The target is tRNA-specific adenosine deaminase from a Chlorobiota bacterium.

Target sequence: MTSEHEQYHQYFMTLALEQARIAYDCGEVPIGAIIVHNGDVISSGYNKTEQLQQSSAHAEIEAIESACTYLGTRRLQNTQLYVTLEPCTMCAGAIILARIPTVIYGAKDVKSGAVHSLYTLLHDTRLNHQCTVIDNILAMESQALLSSFFTSLRSGTIKKSSDILKKI

Starting binder: MSEANLALIDAIMKAVKYAKKIPEKQDAFIDHILSMVERFFGPEEAEELKKRLKELKAESPGSKEIIDRLIKAIDELQ

Computed backbone of the complex, before any changes:
């Protein structure tokens, strides 16, 4: 039985997963993010590293920058970030700088994750900000999307966004 | 049906369980799901989603209104 609290997070993570699916269709690693402020989605983002050829073009960065623009502030108080994959070191740093109080993520990233996997950056008391973290929300669904993408990439049925742009 | 589309259907089914509890957000939720159906699903995925919605309705009477609205809206896309 899924608790009402977990169902609340599953609802918003589904919207982040929609963003991940947009990335998938663009030939990007399918990672999506949204930011919720007072129960409303105020921004979204999806991975664009291949199409932009920018190492920092992660879903979380787009969502954070858009939320800052929307609220007119660099400090994202009273927000929750939903992201389909555990944040890396760069994105964990961006979350801390934005003072986001709550982070909800889907699948763990054993290779690059900086929240529970390689590091625990969002819980490090030496920093000026710590987060409440909720993990494993739609983790199986998030992982299935990632697995499907890499299987399709290895079989050659999905082209990278950079390859698509070269053909234009 | 792709694993990617099955994952999205699974997520939608979980989100519907919460959406019934937030009447003020149901219109926006339905719009999101319709956008996902229109954007990502072909006929096979749309039929599977409707099948699962009908099963959920039978199991959970409190979900009838949101599910009936979703099925009607999906049918109107087709």
């Amino acid at each position: 039985m899924t608790s009402e609290h977990e169902q609340y997070h599953q609802y918003f993570m589904t919207l982040a997963l929609e963003q991940a699916r947009i990335a998938y269709d663009c030939g990007e690693v399918p990672i999506g993010a949204i930011i919720v402020h007072n129960g409303d989605v105020i921004s979204s983002g999806y991975n664009k590293t291949e199409q932009l050829q920018q190492s920092s073009a992660h879903a979380e960065i787009e969502a954070i920058e858009s939320a800052c623009t929307y609220l007119g502030t660099r400090r994202l108080q009273n927000t929750q970030l939903y992201v389909t994959l555990e944040p890396c070191t760069m994105c964990a740093g961006a979350i801390i700088l934005a003072r986001i109080p709550t982070v909800i993520y889907g699948a763990k990233d054993v290779k690059s994750g900086a929240v529970h996997s390689l590091y625990t950056l969002l819980h490090d008391t030496r920093l000026n900000h710590q987060c409440t973290v909720i993990d494993n929300i739609l983790a199986m669904e998030s992982q299935a999307l990632l697995s499907s993408f890499f299987t399709s990439l290895r079989s050659g049925t999905i082209k990278k966004s950079s390859d698509i742009l070269k053909k234009i | 049906m792709s694993e990617a589309n099955l994952a999205l259907i699974d997520a939608i089914m979980k989100a519907v369980k919460y959406a019934k509890k937030i009447p003020e957000k149901q219109d926006a939720f339905i719009d999101h799901i319709l956008s996902m159906v229109e954007r990502f699903f072909g006929p096979e995925e749309a039929e599977e989603l409707k099948k699962r919605l009908k099963e959920l309705k039978a199991e959970s009477p409190g979900s009838k209104e949101i599910i009936d609205r979703l099925i009607k809206a999906i049918d109107e896309l087709q």

Every structure and outcome here is a computed prediction, and none is a laboratory measurement.

## Mutant 1

What does His32Val do? The binder's His32, in its second helix, rests against target Leu15.

Result: Predicted affinity is much lower, so the starting design stays. Valine keeps Leu15 and meets target Glu18, but probably suits that acidic neighbor less well than polar histidine.

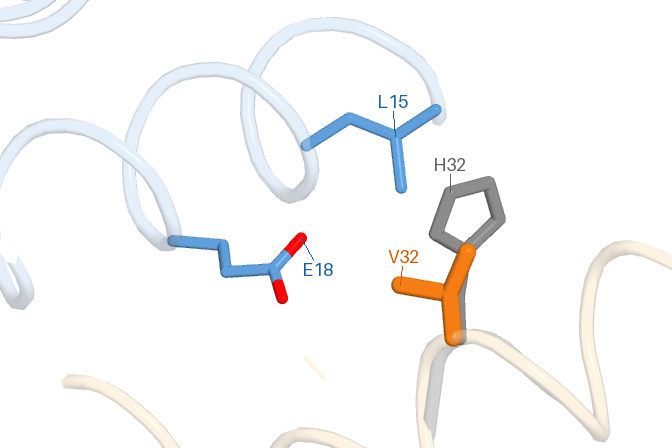
His32Val beside target Leu15 and Glu18, with the old side chain gray, the new one orange and target residues blue. These views use one predicted model apiece and draw its polar contacts as dashes; only those that persist from model to model count as bonds in the text.

## Mutant 2

How do Ala7Val, Ala11Trp, Ala19Ile and Phe40Tyr fare together? The alanines touch target Glu141, Thr14 and Tyr11, respectively, while Phe40 lies across Glu18, Arg21, Ile22 and Asp25.

Result: The set is strongly disfavored by the calculation, which finds no reliable binding arrangement. Crowding is plausible, since every side chain grows, but no single mutation can be blamed.

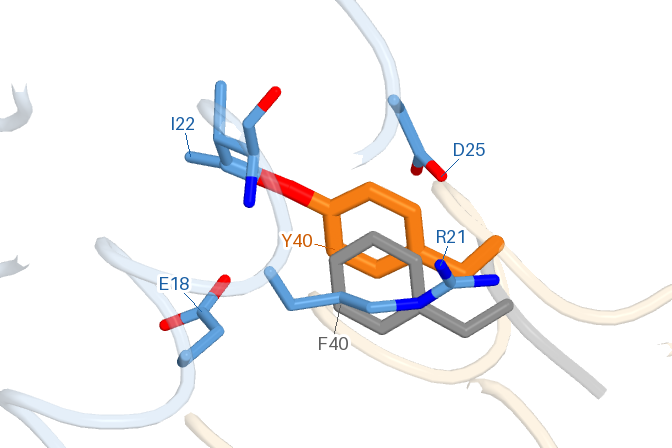
Phe40Tyr with target Glu18, Arg21, Ile22 and Asp25.

## Mutant 3

What about Glu24Lys, a charge reversal in the second helix? Glu24 has no lasting contact with the target.

Result: The modelled interaction gets much weaker. Lysine makes no lasting contact either, and binder Ala19 loses target Tyr11. The contacts do not explain so large a drop.

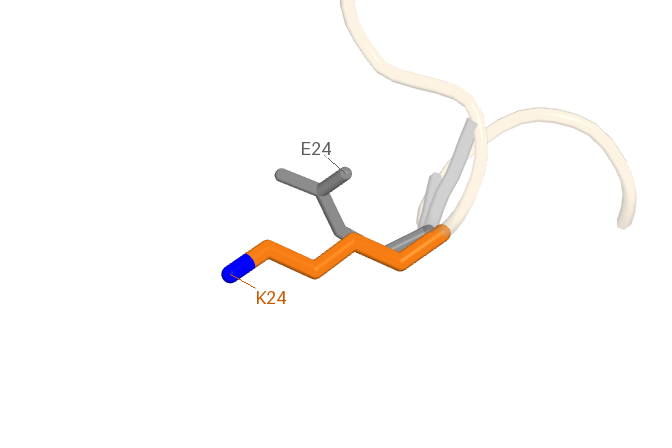
Glu24Lys, with no target residue near enough to draw.

## Mutant 4

What happens with Ala4Tyr? Ala4, early in the first helix, touches target Tyr24.

Result: The mutation is computed to be unfavorable. The ring adds target Arg21 and Leu145, but binder Glu3 loses Ala144 and Ser148, and Ala19 loses Tyr11. The extra bulk may shift the helix.

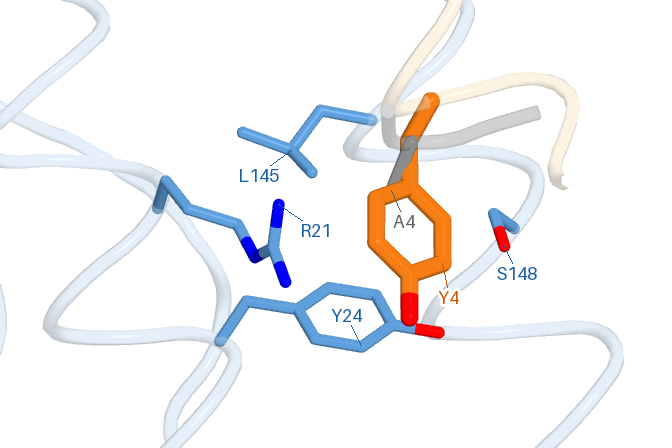
Ala4Tyr among target Arg21, Tyr24, Leu145 and Ser148.

## Mutant 5

How does Ala7Lys fare? Ala7 sits against the target's acidic Glu141.

Result: Predicted affinity is lower. Lysine touches Glu141 and Ala144 without forming a salt bridge. Binder Glu3 and Ala4 lose their original partners, suggesting that the long side chain displaces this end of the helix.

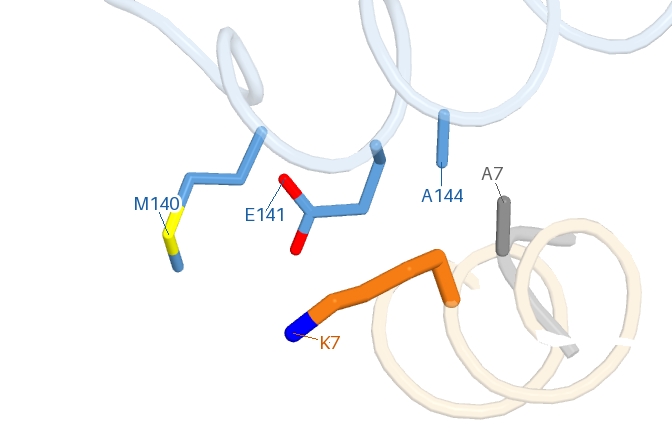
Ala7Lys near target Met140, Glu141 and Ala144.

## Mutant 6

What does Glu3Val change? Binder Glu3 leans on target Ala144 and Ser148.

Result: The modelled interaction is about the same, and the starting design remains. Valine touches the same residues, so the charge seems dispensable.

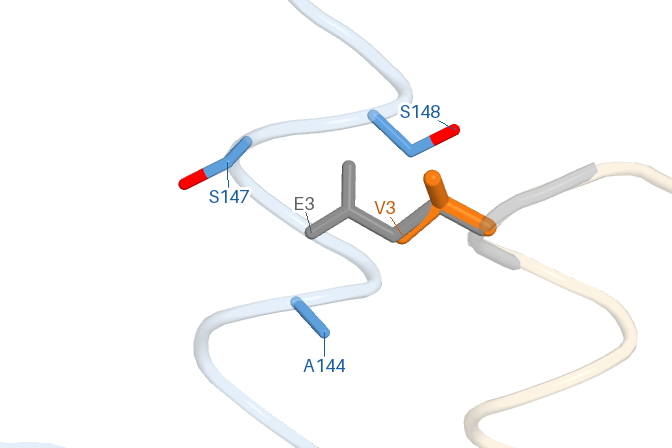
Glu3Val beside target Ala144, Ser147 and Ser148.

## Mutant 7

What comes of combining Ala4Phe, Asp10Phe, Lys21Ala and Arg39Lys? Ala4 touches target Tyr24, Asp10 sits against the like-charged Glu141, Lys21 meets Glu4 and hydrogen-bonds to Gln7, and Arg39 rests on Ile22.

Result: The combination is predicted to destabilize the complex greatly. Phe4 adds target Arg21 and Leu145, but Phe10 and Lys39 only graze their partners, and Ala21 has none. These losses may all contribute.

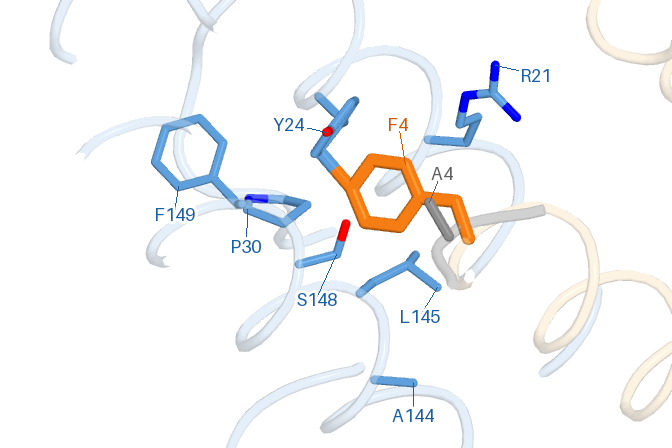
Ala4Phe amid target residues including Arg21, Tyr24 and Leu145.

## Mutant 8

And Asp10Asn, Ala15Arg, Phe29Leu and Phe40Thr? Asp10 faces target Glu141, Ala15 touches Tyr11 and Thr14, Phe29 touches Tyr11, and Phe40 covers the patch around Ile22.

Result: Predicted affinity is far lower, with no trustworthy placement of the binder. Arginine may not fit where alanine did, and two aromatic rings are gone, but these effects cannot be separated.

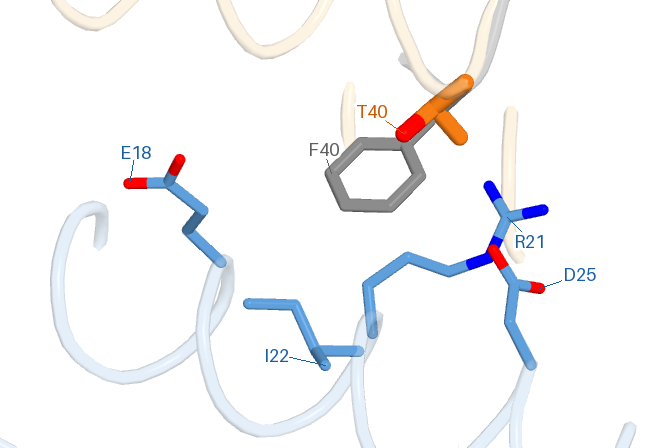
Phe40Thr laid onto the earlier design's pose, with target Glu18, Arg21, Ile22 and Asp25.

## Mutant 9

What is the effect of Tyr18Phe? Binder Tyr18 lies against target Gln7, Tyr8 and Tyr11.

Result: The mutation is computed to be roughly neutral and is not kept. Phenylalanine holds the same partners, so the hydroxyl appears unnecessary.

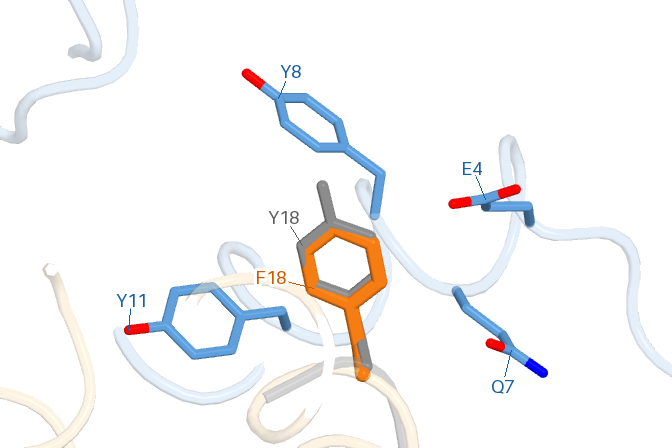
Tyr18Phe with target Glu4, Gln7, Tyr8 and Tyr11.

## Mutant 10

How do Asp10Ser, Tyr18Phe, Glu24Lys and Lys25Tyr behave together? Asp10 faces target Glu141, Tyr18 touches Gln7, Tyr8 and Tyr11, and Glu24 has no steady partner. Lys25 forms a salt bridge with Asp40 and a hydrogen bond to the Gly39 backbone.

Result: The set is favored by the calculation, and all four mutations enter the best design so far. Ser10 replaces a like-charge pairing with a hydrogen bond to Glu141. Tyr25 gives up the salt bridge, keeps the Gly39 bond and settles against target Tyr11 and Phe12. Phe18 keeps its partners, Lys24 brushes the target around Asp40, and binder His32 gains a hydrogen bond to Glu18.

Alone, Tyr18Phe is neutral and Glu24Lys strongly disfavored, so Ser10 and Tyr25 are plausible contributors, though neither is tested separately.

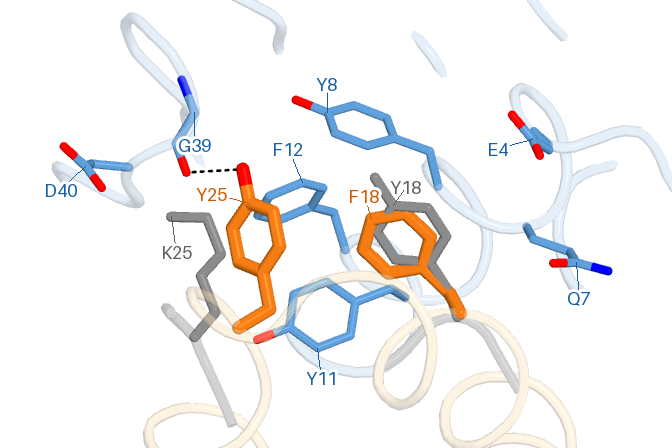
Tyr18Phe and Lys25Tyr with target residues including Tyr8, Tyr11, Phe12, Gly39 and Asp40.

## Mutant 11

What does Lys21Arg do? In the best design so far, Lys21 hydrogen-bonds to target Gln7.

Result: Predicted affinity is essentially unchanged, so lysine stays. Arginine keeps that bond and adds a salt bridge to target Glu4, which may be too exposed to water to count for much.

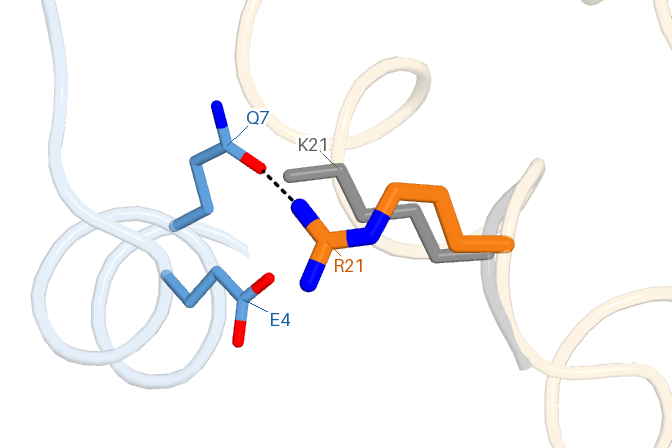
Lys21Arg beside target Glu4 and Gln7.

## Mutant 12

What about Ile22His, in the loop between the binder's helices? Ile22 now has no consistent target contact.

Result: The mutation is predicted to stabilize the complex and joins the best design so far. Histidine only skims target Glu4, but binder Lys21 gains a salt bridge to it. Since a similar bridge makes no difference with Arg21, the gain may instead reflect a polar residue suiting this loop.

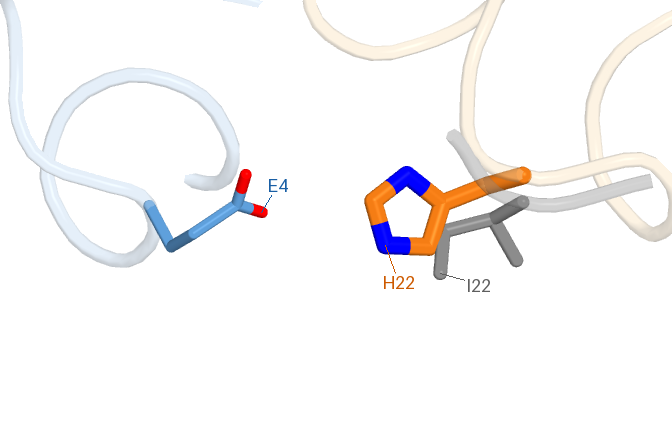
Ile22His near target Glu4.

## Mutant 13

What follows from Lys24Ile, Tyr25Ala, Ala28Gly and Phe40Met? Lys24 brushes target Asn38, Gly39 and Asp40, and Tyr25 engages Tyr11, Phe12 and Gly39. Ala28 grazes Tyr11, while Phe40 touches Arg21 and Ile22.

Result: The modelled interaction gets far weaker. Ile24 and Gly28 have no steady partners, Ala25 hardly reaches Tyr11, and Met40 retains only Arg21. Lost aromatic packing is a likely factor, and glycine may loosen the helix.

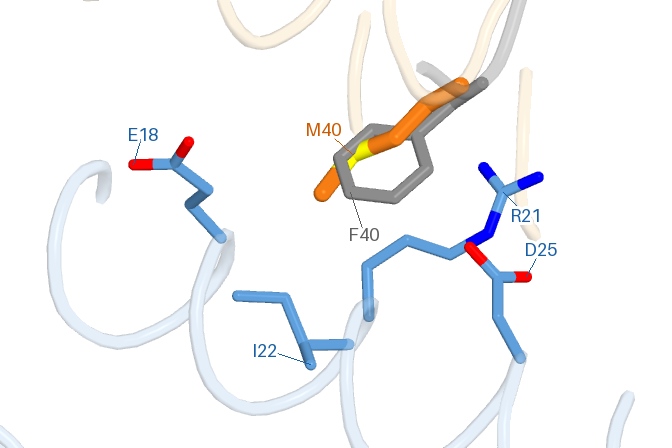
Phe40Met with target Glu18, Arg21, Ile22 and Asp25.

## Mutant 14

How does Leu8Ala fare? Leu8, in the first helix, nestles against target Leu17 and Arg21.

Result: The mutation is disfavored by the calculation. Alanine holds neither partner, probably leaving a gap where leucine covered nonpolar surface.

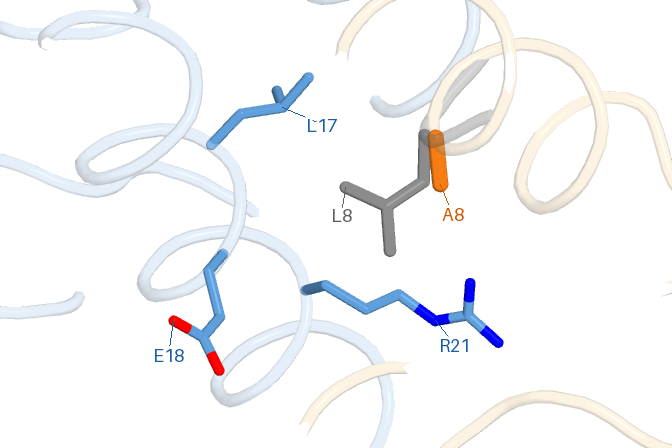
Leu8Ala near target Leu17, Glu18 and Arg21.

## Mutant 15

What do Ala4Ile, Ala15Lys, His32Tyr and Phe40Trp do together? Ala4 touches target Tyr24, Ala15 meets Tyr11 and Thr14, His32 engages Leu15 and Glu18, and Phe40 rests on Arg21 and Ile22.

Result: The set is computed to be highly unfavorable, and no dependable complex emerges. Every replacement is larger, so overcrowding is possible, though the source is unresolved.

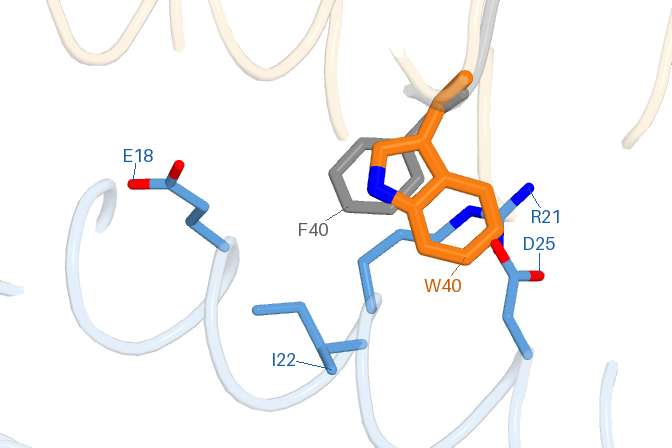
Phe40Trp overlaid on the earlier design's pose, with target Glu18, Arg21, Ile22 and Asp25.

## Mutant 16

What happens with Phe29Pro? Phe29, within the second helix, touches target Tyr11.

Result: Predicted affinity falls sharply. Proline still meets Tyr11, but binder Lys14 loses Gln10, Ala15 loses Tyr11, and Lys21 loses its salt bridge. Proline lacks the backbone hydrogen a helix needs, so it may distort the fold.

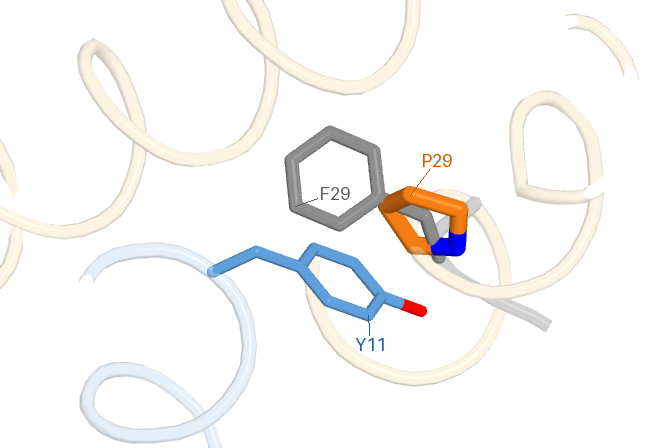
Phe29Pro against target Tyr11.

## Mutant 17

What does His32Val do in the current background? His32 now both touches target Leu15 and hydrogen-bonds to Glu18.

Result: The mutation is again strongly disfavored by the calculation, this time without a credible binding arrangement. Valine cannot make that bond, and its branched shape may suit the helix poorly.

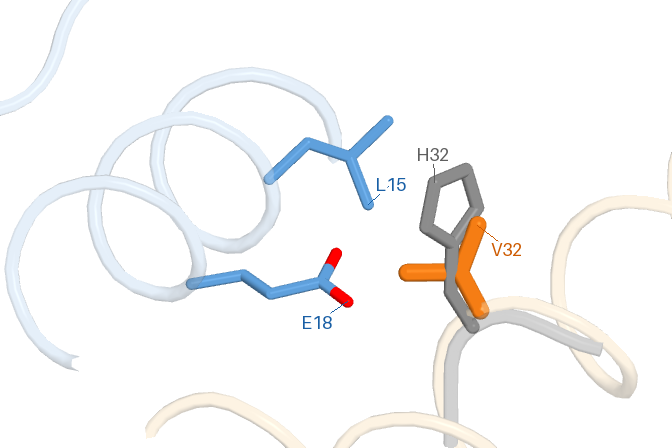
His32Val placed on the earlier design's pose, beside target Leu15 and Glu18.

## Mutant 18

How do Ala15His, Phe18Leu, His32Asp and Met36Gly fare? Ala15 touches target Tyr11 and Thr14, and Phe18 meets Gln7, Tyr8 and Tyr11. His32 engages Leu15 and Glu18, and Met36 also touches Glu18.

Result: The set is predicted to destabilize the complex severely, leaving the binder's position uncertain. Asp32 could repel Glu18 and His15 could crowd Tyr11, but neither effect is isolated.

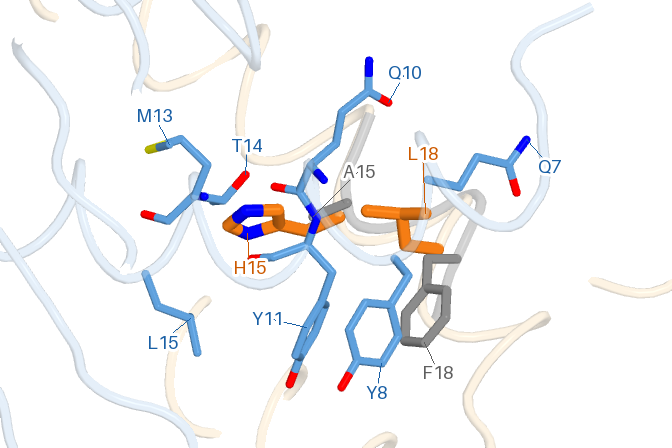
Ala15His and Phe18Leu superposed on the earlier design's pose, with target residues including Gln7, Tyr8, Tyr11 and Thr14.

## What the target wants

The best design overall is mutant 12, carrying Asp10Ser, Tyr18Phe, Ile22His, Glu24Lys and Lys25Tyr. Its interface is confidently modelled, and its predicted affinity is much higher than the starting design's.

Final binder: MSEANLALISAIMKAVKFAKKHPKYQDAFIDHILSMVERFFGPEEAEELKKRLKELKAESPGSKEIIDRLIKAIDELQ

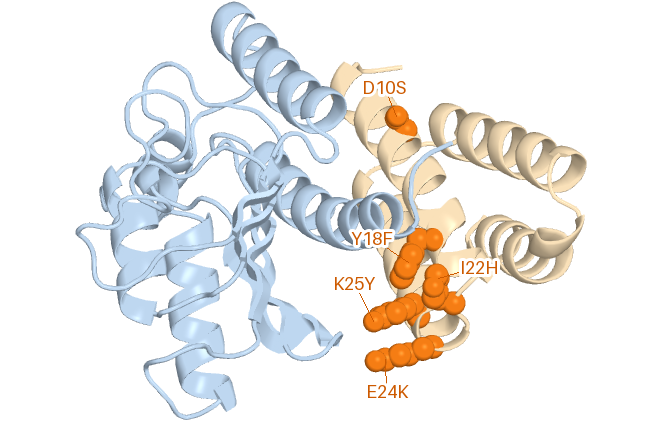
The final complex, with the target pale blue, the binder pale orange and side chains that differ from the start as orange spheres.

The predictions favor aromatic rings at binder positions 18, 25 and 29, gathered around target Tyr11. They also favor leucine at 8 against Leu17 and Arg21, and histidine at 32 between Leu15 and Glu18. Phe40 covers Arg21 and Ile22, though it is only ever changed alongside other residues.

Near the target's acidic residues, the favored design uses polar or basic side chains: Ser10 and Lys14 at Glu141, and Lys21 and His22 near Glu4. Position 21 also accepts arginine, and position 3 accepts valine.

Alanine is favored over the larger residues tried at 4 and 7, and probably at 11, 15 and 19, where the evidence comes only from combined mutations. The calculations argue against adding bulk at these sites, trimming Leu8, placing valine at 32 or putting proline at 29.